Designing a minibinder against aldehyde-activating protein

Target, aldehyde-activating protein (possibly a single domain): MADEGGPITLPQTGGCLCGAVRYEITRPPLAAYTCHCTACQRLTGSAFSAAFVIAAEACRFTGGEVQALQRPADSGRVVTRWVCRGCGTWICNGARPGTAAAGSLVVVRAGTLDDTAWLRPTAHFWTRSAQPWVILPEGDARFETQPEDGLAWLRSVAGHPPQGQGPSPG

Starting binder, 71 residues: GEEVRKEVAELLFRAFGAGPEERKKLIERAVEIAVKSGDKQAMFQTAIFIVENEDDPSLQKIAARLFEQAR

A model of the two together, with the target as the first chain:
Amino acid sequence: MADEGGPITLPQTGGCLCGAVRYEITRPPLAAYTCHCTACQRLTGSAFSAAFVIAAEACRFTGGEVQALQRPADSGRVVTRWVCRGCGTWICNGARPGTAAAGSLVVVRAGTLDDTAWLRPTAHFWTRSAQPWVILPEGDARFETQPEDGLAWLRSVAGHPPQGQGPSPG
Amino acid sequence: GEEVRKEVAELLFRAFGAGPEERKKLIERAVEIAVKSGDKQAMFQTAIFIVENEDDPSLQKIAARLFEQAR
């Protein structure tokens, strides 16, 4: 669940490293989270992926061309990533903004926002494989993927919105 | 409560490794339980599972509703 601490200015904008792909969002995200699975670590070259979820109709590309990269999962699922055709920046996965049916969702890489300071992920997934130096705020939701007592784990972190992570820039 | 979140977590763990037909049934059961219970954490967990693992349009719409209810 995204923490909407103080108001944000809409629209918010973002894009790829080279500037060719641009997007804007016209509503606040439905959720913001991190994923610490080893696939996300490899895909981002980082300790985790930070992402936000938004309704497809609230997100539109305002410039550039994206390319689909698809990878079958072990279960037979196809996982599509939309990347900048020119520089390879991973922008989003899920429904493609601008062409998706109403009611679809887009998952956007949070680091592609022009202003990243207002977005505050409050839930963290695959913490079993998180790099040991990563410190998650107390009170955020944490999900281990194979816990012996997963609901007990959820109880220990659930329902506590983060405090002190106020937004800086508007 | 606790029992609901435990049941949902178990269903989603089973769905992660299941074939397409069984996976969809397990996800839909998790949604039903989460919604009937009103447990926001169960709704959130189920919604995130859907958006990360499923491209089925009907499930995507369900995930959107779960996010709104869990806010």

The target site combines strand residues, including Y33, V53, T80, N93, L105, V107, F125 and F143, with loops around R77, G103 and P147. The binder has four helices. All structures and binding effects here, however plausible, are computed rather than measured.

Every mutation is in the binder. Each mutant is built from and compared with the reference, the best design so far. The first reference is the starting binder, which cannot be placed on the target with confidence.

1. Where does the K61W mutant stand relative to the reference? Result: About level in predicted binding. With either lysine or a large aromatic ring at this helix 4 position, the binder's placement is uncertain, so there are no contacts to interpret. K61 stays.

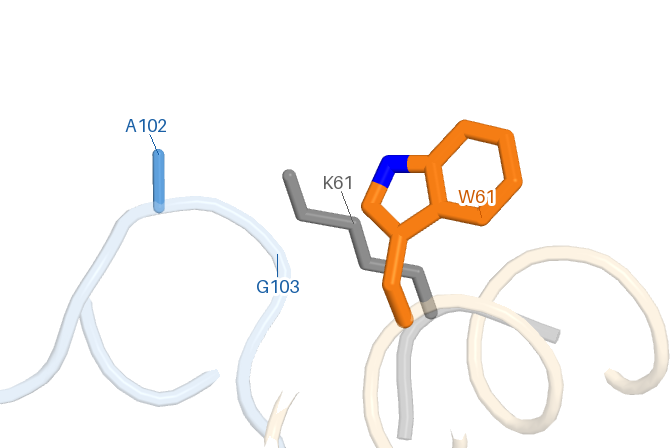
K61W near target A102 and G103, with the old side chain gray, the new one orange and target residues blue. Only one of the repeated predictions is pictured each time, with dashes for its possible hydrogen bonds; the discussion ignores those that don't recur across predictions.

2. Are F13K and D55E likely to make the binder stickier? Result: Yes, it is predicted to be far stickier. A defined complex now appears. K13 in helix 1 lies against target Q146, while loop residue E55 touches target V79 and hydrogen bonds to T80, including its backbone. Glutamate is one carbon longer than aspartate and may supply the necessary reach, though this pair does not separate the two contributions. Both mutations enter the reference.

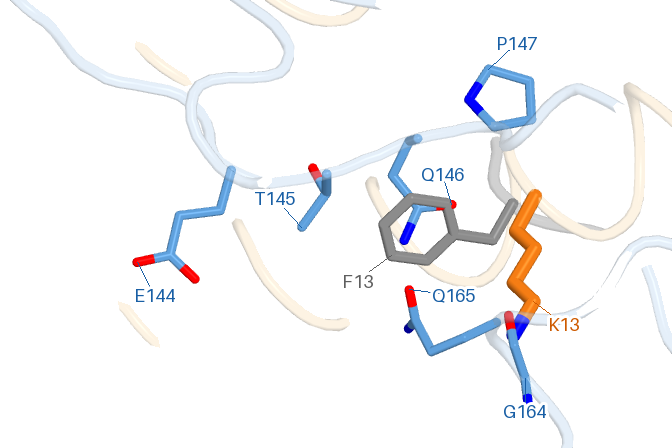
F13K with target T145, Q146 and P147.

3. If we make L12F and E55D, do we lose affinity? Result: Yes, predicted affinity falls. Position 12 in helix 1 has no lasting target contact as either residue. D55 gives up the contacts with target V79 and T80, and binder R23 loses a hydrogen bond to target G76. This supports the idea that length matters at 55, although L12F may contribute. Neither is kept.

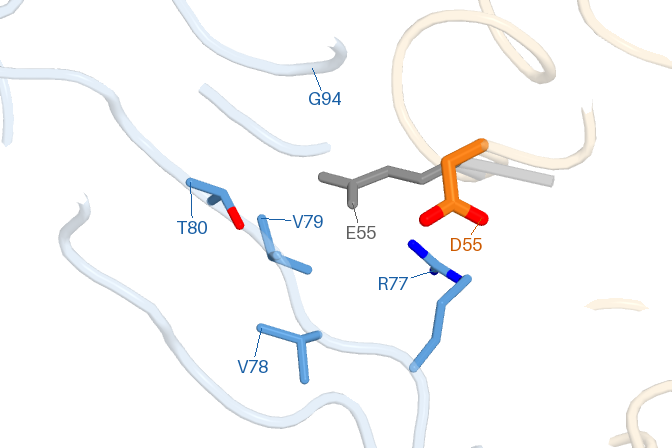
E55D with target V79, T80 and G94.

4. True or false: I48V would cost the binder some binding. Result: False; it is predicted to gain. In helix 3, the smaller valine still meets target Y33 and F125 and adds P147. Binder E52 gains a hydrogen bond to target N93 and binder F16 reaches target W153, although R23 loses its bond to target G76. Removing one carbon may let the helix settle more snugly. I48V is carried forward.

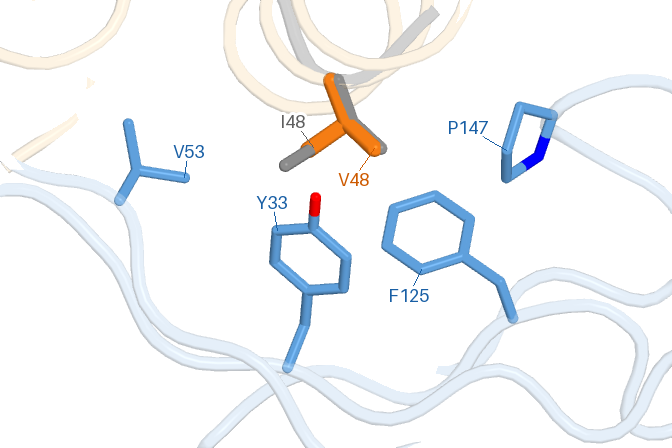
I48V with target Y33, F125 and P147.

5. How does a mutant with K13H, Q41M, F49S and V51M compare with the reference? Result: Far behind in predicted binding. The binder no longer has a reliable placement. In the reference, K13 has no persistent contact, while on helix 3, Q41 meets target F143, F49 meets target P147, and V51 sits among target V53, L105 and V107. Losing the ring at 49 or crowding position 51 could be responsible, but neither is isolated. All four are dropped.

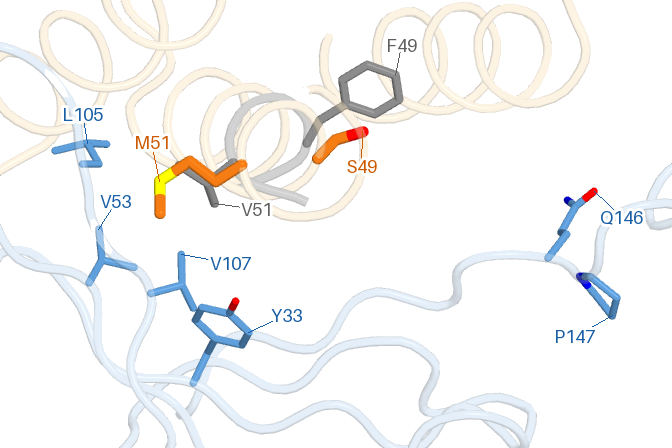
V51M and F49S with target V53, L105, V107 and P147.

6. Should A9L, F16Y, Q41Y and P57V make the binder stickier? Result: Yes, stickier as modelled. Position 9 trades a backbone hydrogen bond to target Q146 for nonpolar contact with P147. Y16 keeps target R77 and E148 and exchanges G150 and W153 for P147. Y41 retains target F143 and adds a hydrogen bond to the R142 backbone. V57 only grazes target A101, where proline rested. Binder Q45 also gains a bond to target Q146, and Q60 gains contact with target S104. Covering the P147 ring may help, but the credit belongs to the group. All four are kept.

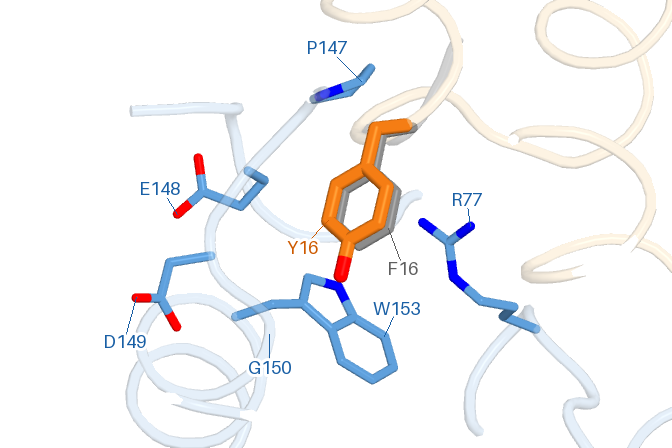
F16Y with target R77, P147, E148 and W153.

7. Do we lose affinity with L9M, G17M, Q60M and A64K? Result: Yes, computed affinity falls. M9 preserves contact with target P147, but position 17 loses its backbone bond to target Q165. In helix 4, M60 loses glutamine's hydrogen bond to the target L105 backbone. K64 forms a salt bridge with target E57, yet binder V51 parts from target V53 and L105, and binder E52 from target N93. The new charge pair apparently cannot offset these losses. The reference stands.

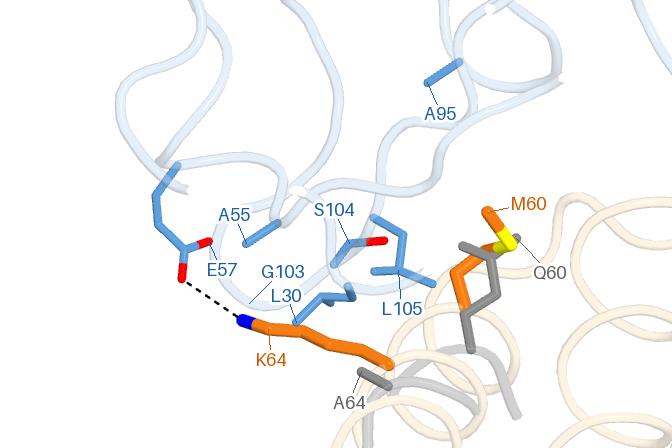
A64K and Q60M with target E57, S104 and L105.

8. True or false: E52T with Q60A would cost binding. Result: True, and the predicted loss is large. E52 in helix 3 hydrogen bonds to target Y33 and N93, whereas the shorter threonine only brushes Y33. A60 still touches target S104, but its methyl group cannot hydrogen bond to L105. Binder E55 also loses its bonds to target T80. Weakening several polar anchors at once probably explains the size of the drop. Both mutations are discarded.

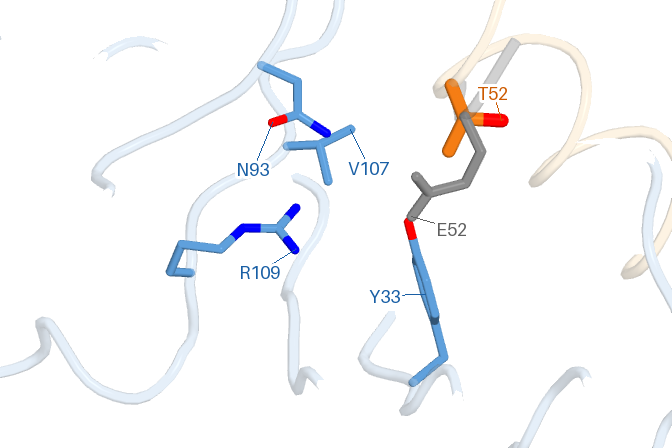
E52T with target Y33, N93 and R109.

9. Where does E52Q alone leave the binder? Result: Behind the reference in predicted binding. Glutamine is close to glutamate in size, yet it loses the hydrogen bonds to target Y33 and N93 and only skims the surface. This suggests that the position needs the charged carboxylate as well as the length. E52 stays.

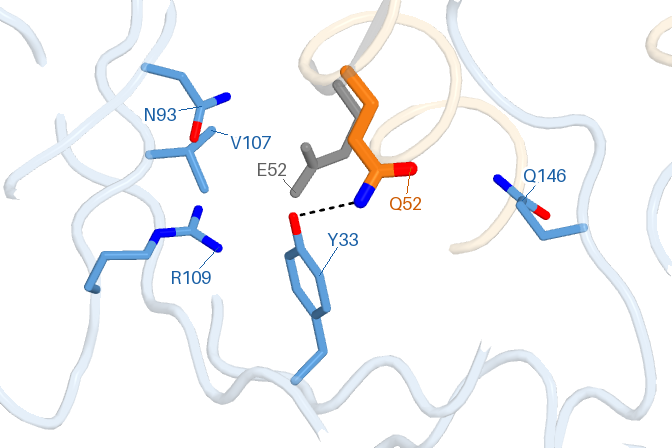
E52Q with target Y33, N93 and Q146.

10. Are Q60H and K61Q likely to make the binder stickier? Result: Yes, it is expected to be stickier. H60 keeps the contact with target S104 and the bond to the L105 backbone, and now also rests against L105. Q61 touches target G103, as lysine did. Binder E55 and V57 gain contacts with target G94 and G103, respectively. Histidine may suit this spot by combining a compact ring with hydrogen bonding, though K61Q could share the credit. Both join the reference.

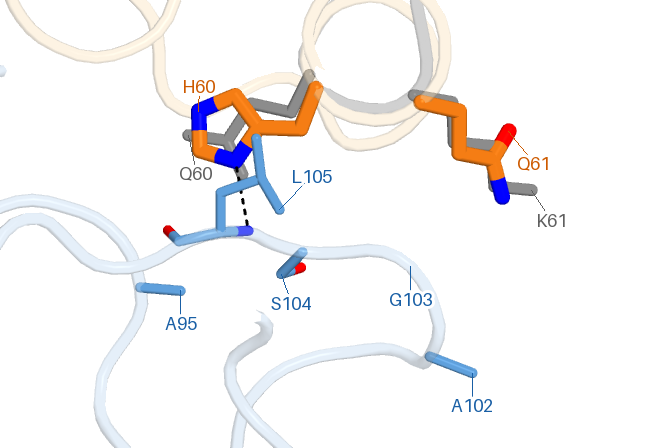
Q60H and K61Q with target G103, S104 and L105.

11. If we make H60Y, do we lose affinity? Result: Yes, modelled affinity falls. Tyrosine still lies against target S104 and L105, but the backbone hydrogen bond disappears. Its hydroxyl sits farther out than histidine's ring nitrogens, probably too far to serve the same partner. H60 stays.

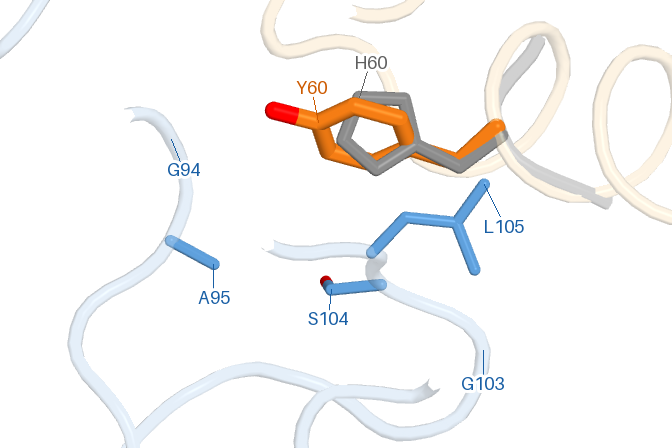
H60Y with target S104 and L105.

12. True or false: L9I, Y16F, E54S and H60Y together would cost binding. Result: True, a loss is predicted. I9 scarcely reaches target P147, and loop position 54 has only glancing contact before and after. Without the hydroxyl, F16 loses the hydrogen bonds that Y16 now makes to the backbones of target D149 and G150. Y60 again lacks the bond to target L105. Since H60Y is unfavorable alone, the cost of the others is uncertain. None is kept.

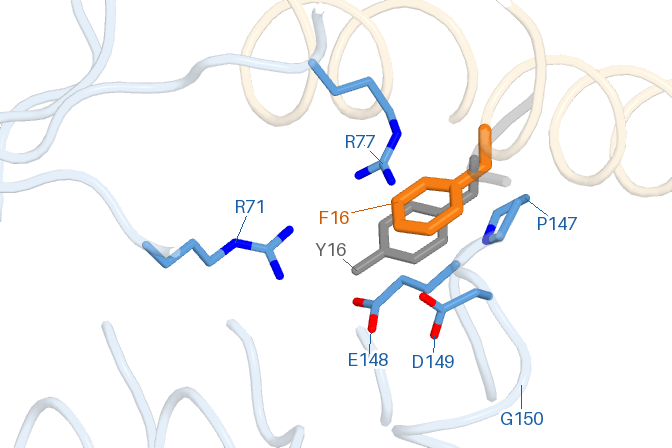
Y16F with target R77, D149 and G150.

13. Where does the V51L mutant stand against the reference? Result: Far behind in predicted binding. Leucine touches the same target residues as valine: V53, L105 and V107. Binder E55 gains contact with target V79, but E52 loses its bond to target N93. The contacts alone hardly explain so large a drop; the extra bulk may push helix 3 out of position. V51 stays.

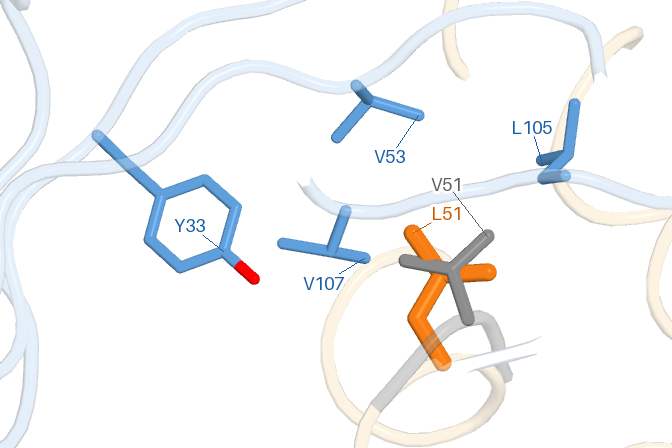
V51L with target V53, L105 and V107.

14. Is Q45M likely to make the binder stickier? Result: No, predicted binding is about unchanged. Q45 in helix 3 contacts target F125, F143 and Q146 and hydrogen bonds to T145 and Q146. Methionine keeps only the F143 contact. Those bonds may bring little net benefit, since polar groups must give up water to form them. The reference keeps Q45.

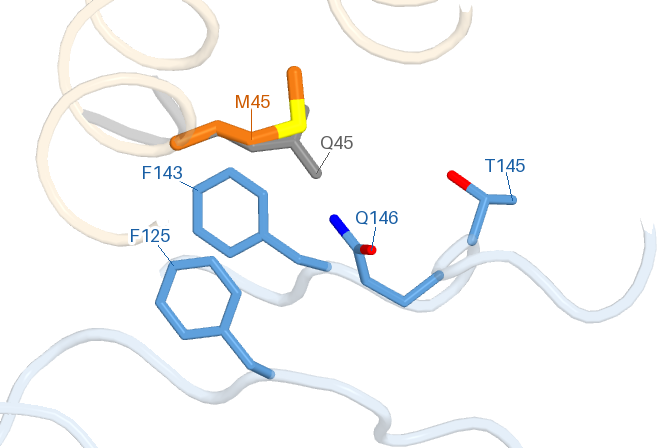
Q45M with target F125, F143, T145 and Q146.

15. If we make G19E and H60Q, do we lose affinity? Result: Yes, predicted affinity falls. Loop position 19 only grazes target S75 either way. Q60 keeps both its contact and its hydrogen bond with target L105 but leaves S104, and binder E55 parts from target G94. Histidine's shape may therefore matter too, although G19E cannot be excluded as the cause. Neither is kept.

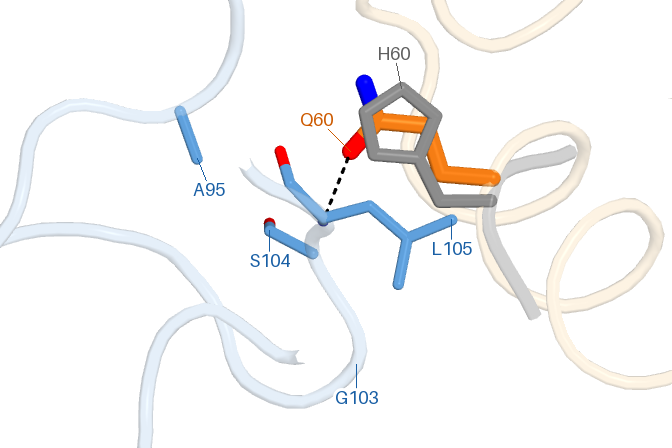
H60Q with target G103, S104 and L105.

The best design is mutant 10, which carries A9L, F13K, F16Y, Q41Y, I48V, D55E, P57V, Q60H and K61Q. It is predicted to bind far better than the start, with a confidently modelled interface.

Final binder: GEEVRKEVLELLKRAYGAGPEERKKLIERAVEIAVKSGDKYAMFQTAVFIVENEEDVSLHQIAARLFEQAR

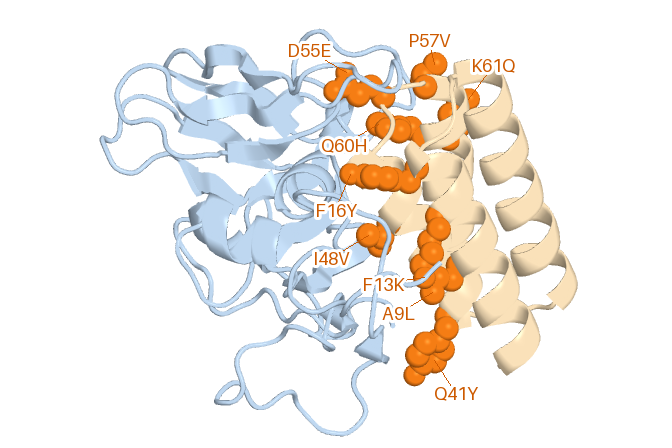
The final complex, with the target pale blue, the binder pale orange and side chains that differ from the start as orange spheres.

What does this target want? The predictions favor a closely fitted helix 3, with small branched valines at binder positions 48 and 51 against the target's nonpolar strand residues. Binder Y41, F44 and F67 extend that surface, while L9, K13, Y16 and F49 gather around target P147, though none of these is tested alone.

Around this core, the predictions favor glutamate at 52 for target Y33 and N93, glutamate at 55 for target T80, and histidine at 60 for the target L105 backbone. More tentatively, they favor tyrosine at 16 for target D149 and G150. Position 45 accepts glutamine or methionine. They argue against extra bulk at 48 or 51, a neutral residue at 52, a shorter acid at 55, and side chains at 60 that give up the backbone hydrogen bond.